The target is a HEAT repeat domain-containing protein from Rhodospirillales.

Target sequence: MMARNNSLDSVEKARLLRGLAFRVHRKQPCPEALAEMLGEESRGGRHRIFSAALDLISEEGVLPALQAIDLIGDEAAAIMAAVLDANDHRLLSAALGRLADHIERTA

Starting binder sequence: SNHKVVLAMLDILLGDPDDPDDLSFSSVSKMTFDEFISELEKKHSKEEVEENRDVLKSMNDKIKAKAAKEAQ

Folding the sequences together gives this model.
Amino acid sequence: MMARNNSLDSVEKARLLRGLAFRVHRKQPCPEALAEMLGEESRGGRHRIFSAALDLISEEGVLPALQAIDLIGDEAAAIMAAVLDANDHRLLSAALGRLADHIERTA
Amino acid sequence: SNHKVVLAMLDILLGDPDDPDDLSFSSVSKMTFDEFISELEKKHSKEEVEENRDVLKSMNDKIKAKAAKEAQ
Repeated sequence: MMARNNSLDSVEKARLLRGLAFRVHRKQPCPEALAEMLGEESRGGRHRIFSAALDLISEEGVLPALQAIDLIGDEAAAIMAAVLDANDHRLLSAALGRLADHIERTA
Repeated sequence: SNHKVVLAMLDILLGDPDDPDDLSFSSVSKMTFDEFISELEKKHSKEEVEENRDVLKSMNDKIKAKAAKEAQ
């Protein structure tokens, strides 16, 4: 099977969102948490998807990186920008969990 | 717990509303911020809405900016 997939499926998106929520809940800064998580995923053999997002974290910020790998869709982006700007790790962690729940509900 | 209003709005705008009469991206984009706050206070305490006012203002501004861009 030669699946050269440049996109994540819904199960993977929810897992990544919950992993990020867990790290953020433990007060790890979100850019650092995302970079570590995507770095681990990149070594798992899908590095093209994640390397672009990794570059975006430092160059543009967390939100563009999350959008690049489709963890946050257009509808949620407006809300998540406001959540990120609040700089409140409990709110951000809860919001990421709600995004994961939504993805699973609509899969 | 003191973020329930923000998380409820996230659910609604993702299309997961608890109540079919709830706010939507379209309805929020068409109301003033004062009207938005008033709608939220129908289902959430005034204290909770005030505690989250800065986030709700940012949310409202970003929704309106996105709606204006799409209208071009």

All structures and binding changes are a model's predictions for each variant, not measurements.

## Design 1: M59W

Binder Met59, in helix 4, touches target Ile79. With M59W, the design ranks far worse than the start. Trp59 still meets Ile79, but binder Ser58 and Lys62 lose target Ala82, suggesting that the bulky ring displaces this stretch of helix.

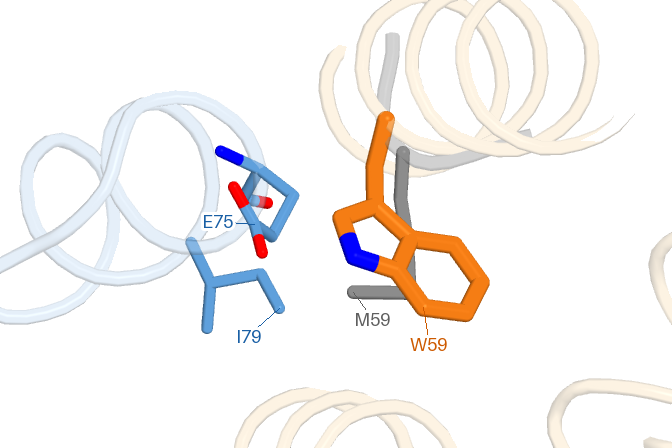
M59W near target Glu75 and Ile79, with the old binder overlaid on the new pose (old side chain gray, new orange, target residues blue). Only one of the repeated predictions is pictured each time, with dashes for its possible hydrogen bonds; a bond that most other predictions lack is treated as absent in the text.

## Design 2: H3V

H3V replaces a binder loop histidine that hydrogen-bonds to target Asp88 and rests against Leu91. The variant scores far below the start. Valine keeps the Leu91 contact, but its side chain cannot form the hydrogen bond, which probably explains the drop.

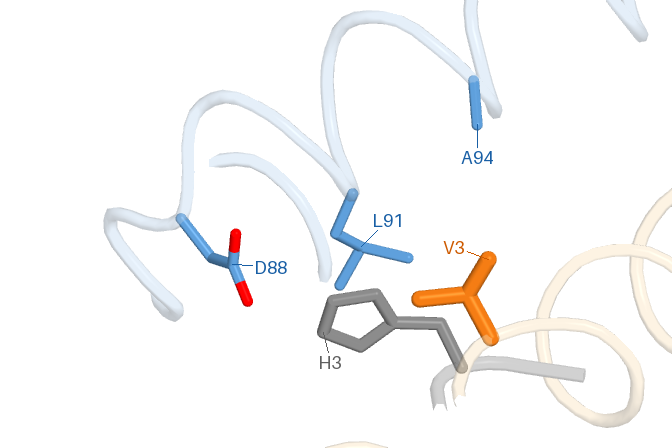
H3V with target Asp88, Leu91 and Ala94.

## Design 3: K62W

In binder helix 4, Lys62 lies across target Ala78, Ala81 and Ala82 and forms a salt bridge with Asp85. K62W is predicted to bind more weakly than the start. Tryptophan touches target Glu75 and Ala78, likely a poor exchange for the charge pair and broader alanine contact.

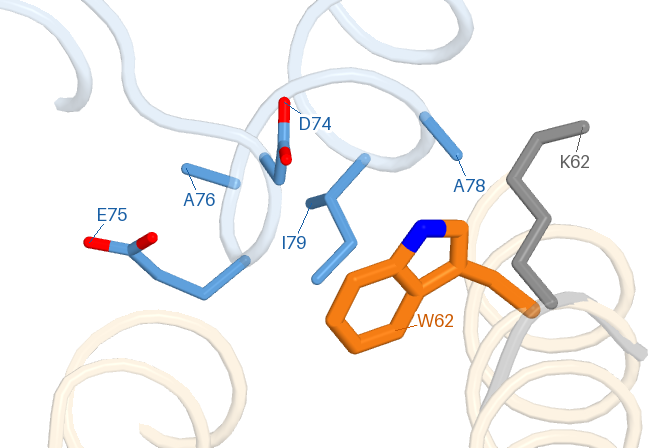
K62W with target Asp74, Glu75, Ala76, Ala78 and Ile79, the old binder overlaid on the new pose.

## Design 4: H3W

H3W puts a larger ring in place of binder His3, the partner of target Asp88 and Leu91. This design ranks worse than the start. Trp3 meets target Arg90 and Leu91 but loses the hydrogen bond; its added surface may compensate in part, as valine's does not.

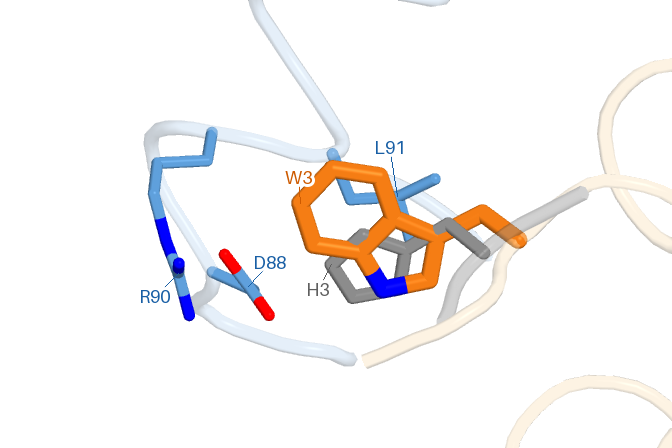
H3W with target Asp88, Arg90 and Leu91.

## Design 5: V55Y

Val55, in binder helix 4, contacts target Leu91. Predicted affinity decreases sharply from the start with V55Y. Tyrosine leaves Leu91 and only grazes target Ala82 and Ala86, while binder Ser58 and Lys66 lose contacts, so the ring seems too large here.

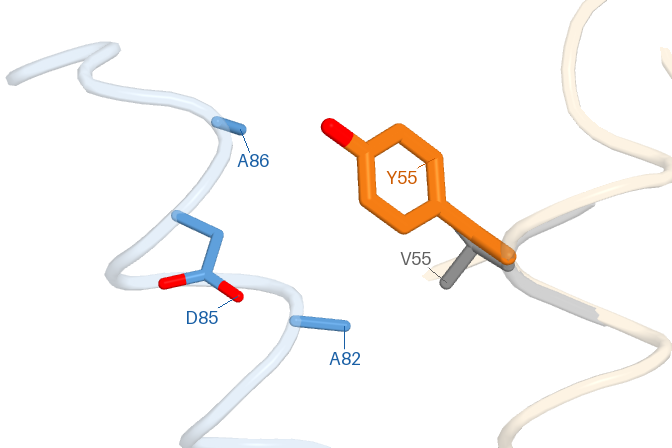
V55Y with target Ala82, Asp85 and Ala86, the old binder overlaid on the new pose.

## Design 6: G15E

Gly15, in binder helix 1, has no consistent contact with the target. G15E scores above the start and becomes the running best. Glutamate forms a salt bridge with target Arg105, the likely source of the gain; replacing glycine may also steady the helix.

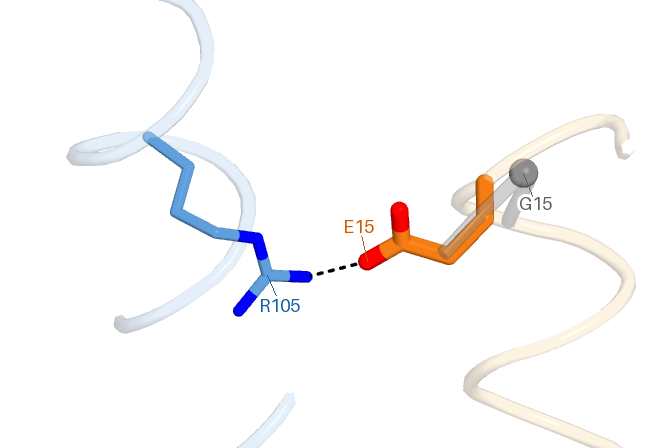
G15E with target Arg105.

## Design 7: E15D

E15D shortens the binder side chain that pairs with target Arg105. The design ranks about level with the running best, and Glu15 stays. Aspartate keeps the bridge and adds a hydrogen bond to target His102, while binder Leu10 loses target Met80. Charge appears to matter more here than length.

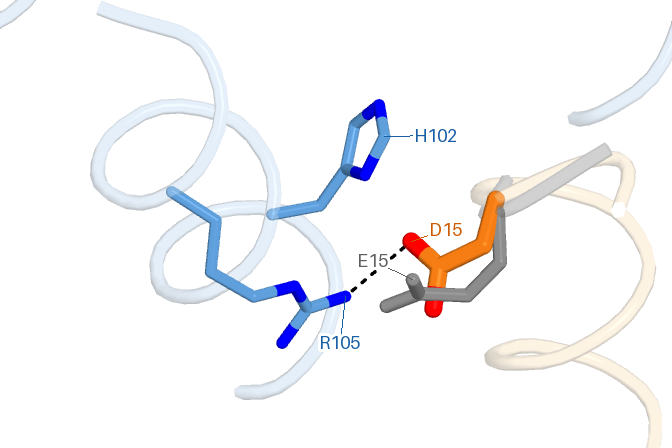
E15D with target His102 and Arg105.

## Design 8: K66Q

Binder Lys66, in helix 4, lies against target Asp74. With K66Q, predicted affinity increases over the running best, and the mutation is carried forward. Glutamine touches target Asp74, Glu75 and Ala78, and binder His3 and Glu70 also gain contacts. A closer fit may be responsible, though the contacts do not explain why losing a positive charge beside acids helps.

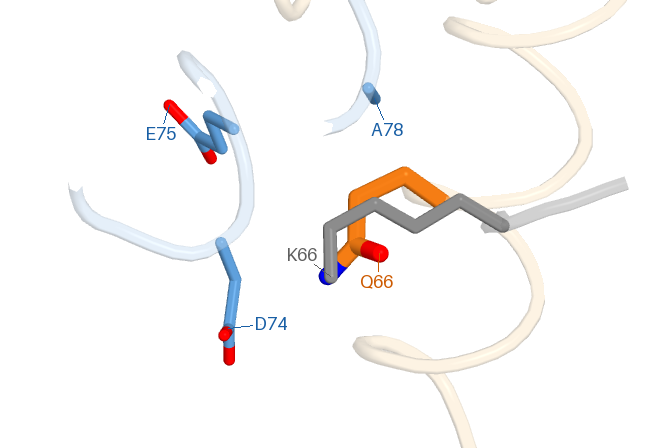
K66Q with target Asp74, Glu75 and Ala78.

## Design 9: V6Y

V6Y enlarges a valine in binder helix 1 that touches target Leu91. The result ranks far worse than the running best. Tyrosine reaches target Ala82 and Val83 instead, the binder shifts, and its Glu15 loses the bridge to target Arg105. The original arrangement apparently lacks room for the ring.

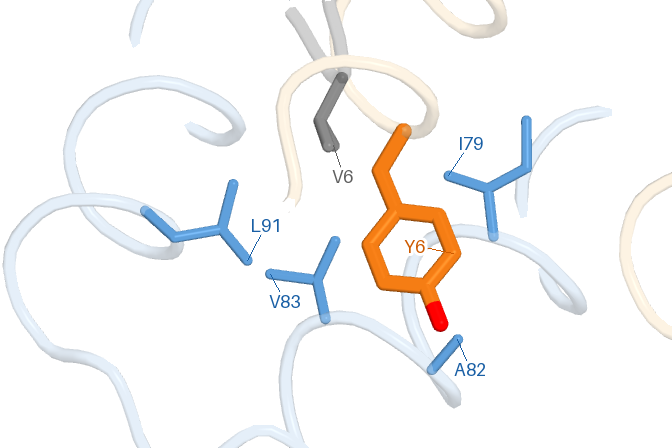
V6Y with target Ile79, Ala82, Val83 and Leu91.

## Design 10: L7W

Leu7, in binder helix 1, sits among target Leu91, Ala94, Ala95 and Arg98. L7W scores below the running best. Tryptophan retains only Ala94 and Arg98, suggesting that a flat ring follows this surface less closely than branched leucine.

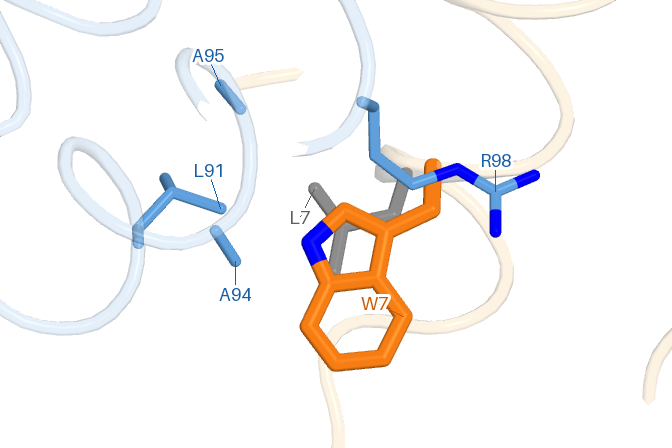
L7W with target Leu91, Ala94, Ala95 and Arg98.

## Design 11: L13V

L13V trims a leucine in binder helix 1 that contacts target Ile79. This design is predicted to bind more tightly than the running best and replaces it. Valine keeps Ile79 and adds target Glu75 and Ala76, although binder Gln66 loses target Glu75 and Ala78. The shorter side chain may let helix 1 settle closer.

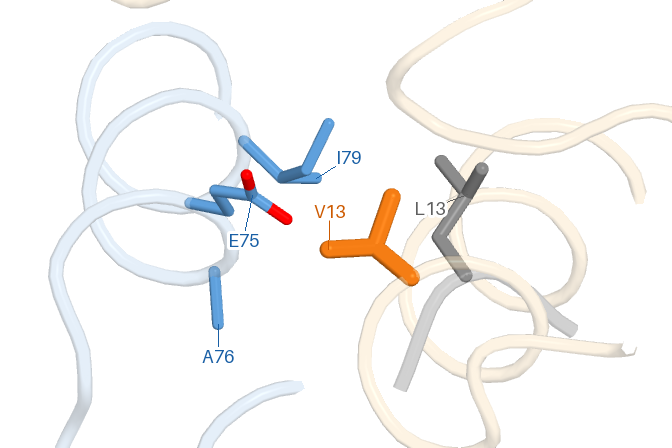
L13V with target Glu75, Ala76 and Ile79.

## Design 12: E70R

Binder Glu70, in helix 4, touches the like-charged target Glu75. E70R leaves predicted affinity essentially unchanged from the running best and is not kept. Arginine does form a salt bridge with Glu75; perhaps a pair so near the binder's end is too exposed to contribute much.

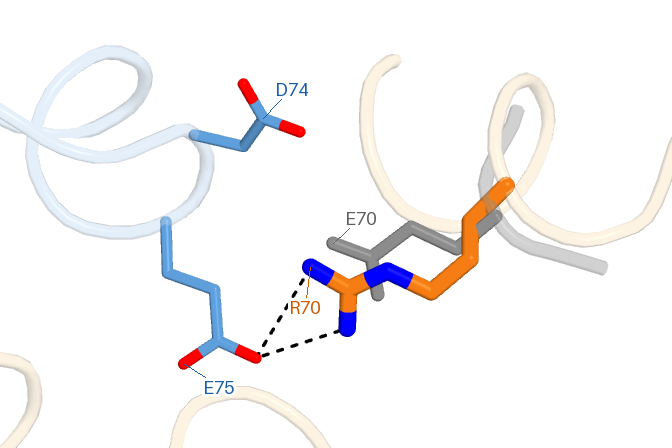
E70R with target Asp74 and Glu75.

## Design 13: M59I

M59I swaps the binder methionine beside target Ile79 for a branched residue of similar size. It scores on a par with the running best, so Met59 remains. Isoleucine touches target Ile79 and Ala82, while binder Val55 loses Ala82, possibly an even trade. Unlike tryptophan, it seems to fit the available space.

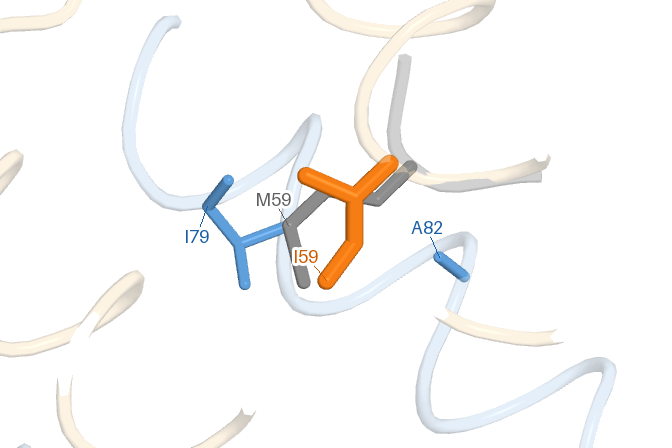
M59I with target Ile79 and Ala82.

## Design 14: F25K

Phe25, in binder helix 2, rests against target Glu75. F25K is predicted to bind far more weakly than the running best. Despite its opposite charge, lysine makes no lasting contact with Glu75 or any other target residue, and binder Val13 and Leu14 lose target Ala76. The phenyl ring may help hold helix 1 in position.

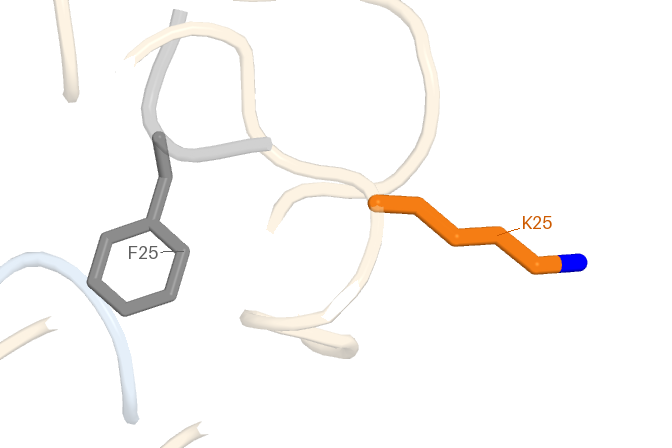
F25K, with the old binder overlaid on the new pose and no target residue near enough to draw.

## Design 15: L7F

L7F places an aromatic ring where binder Leu7 meets target Leu91, Ala94, Ala95 and Arg98. Predicted affinity decreases relative to the running best. Like tryptophan, phenylalanine loses Leu91 and Ala95, again pointing to a shape mismatch. Binder His3 also loses its hydrogen bond to target Asp88.

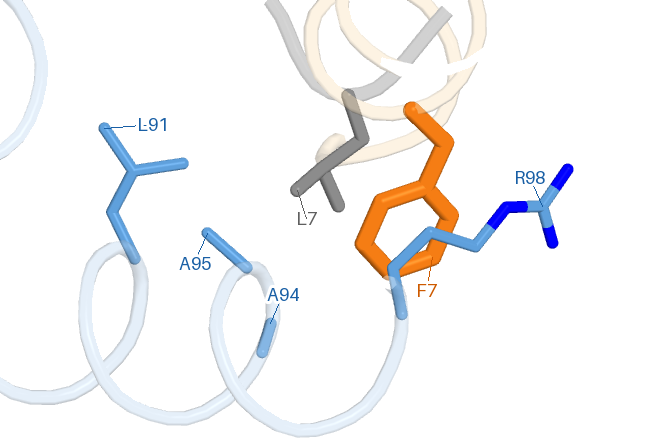
L7F with target Leu91, Ala94, Ala95 and Arg98.

## Design 16: L14V

In binder helix 1, Leu14 contacts target Ala76, Leu99 and His102. L14V ranks about the same as the running best and is not retained. Valine touches only His102 but gains a backbone hydrogen bond to it, while binder Leu10 picks up Leu99, which may offset the losses.

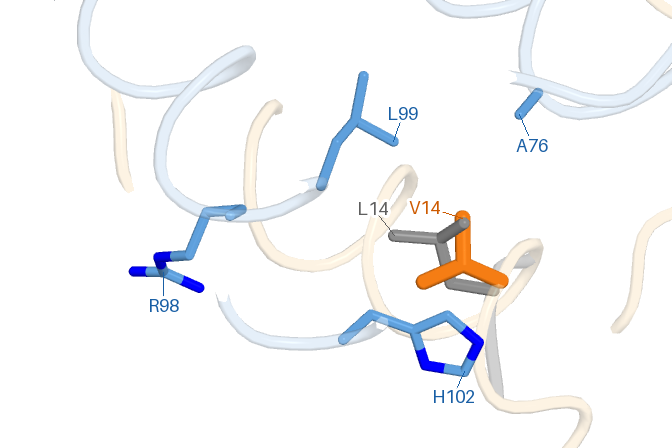
L14V with target Ala76, Arg98, Leu99 and His102.

## Design 17: L10R

Binder Leu10, in helix 1, contacts target Ile79 and Ala95. With L10R, the design scores far below the running best. Arginine lies against the like-charged target Arg98, the binder shifts, and its His3 and Val6 lose target Leu91. Lost hydrophobic contact and charge repulsion probably both contribute.

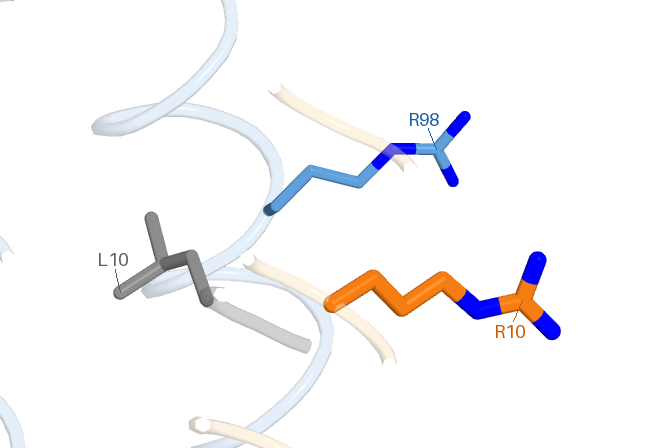
L10R with target Arg98, the old binder overlaid on the new pose.

## Overall best design and target preferences

Design 11, carrying G15E, K66Q and L13V, is the overall best. It ranks far better than the start, and its interface is predicted with confidence.

Final binder sequence: SNHKVVLAMLDIVLEDPDDPDDLSFSSVSKMTFDEFISELEKKHSKEEVEENRDVLKSMNDKIKAQAAKEAQ

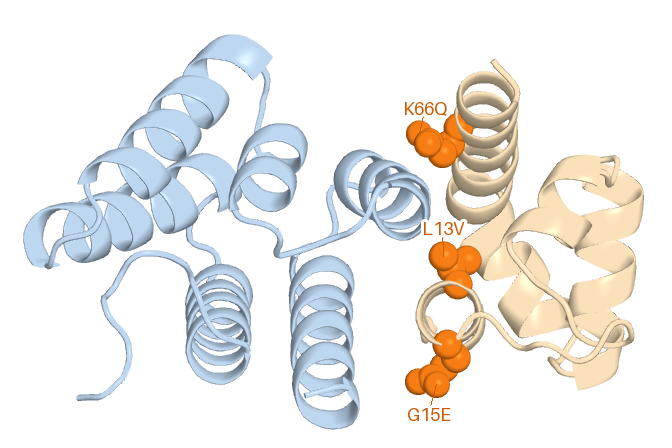
The final complex, with the target pale blue, the binder pale orange and side chains that differ from the start as orange spheres.

The predictions favor a binder whose helices 1 and 4 cover target Ile79, Ala82, Leu91 and Ala95 with modestly sized hydrophobic side chains. In the binder, this means valine at 6, 13 and 55, leucine at 7 and 10, leucine or valine at 14, and methionine or isoleucine at 59, with Phe25 retained in helix 2.

Around this patch, they favor binder His3 facing target Asp88, an acid at binder position 15 facing target Arg105, binder Lys62 facing target Asp85, and binder Gln66 beside target Asp74. A salt bridge from binder position 70 brings no clear predicted gain. The binder changes to avoid are large aromatic rings at 6, 7, 55, 59 and 62, positive charge at 10 or 25, and loss of the hydrogen bond at 3.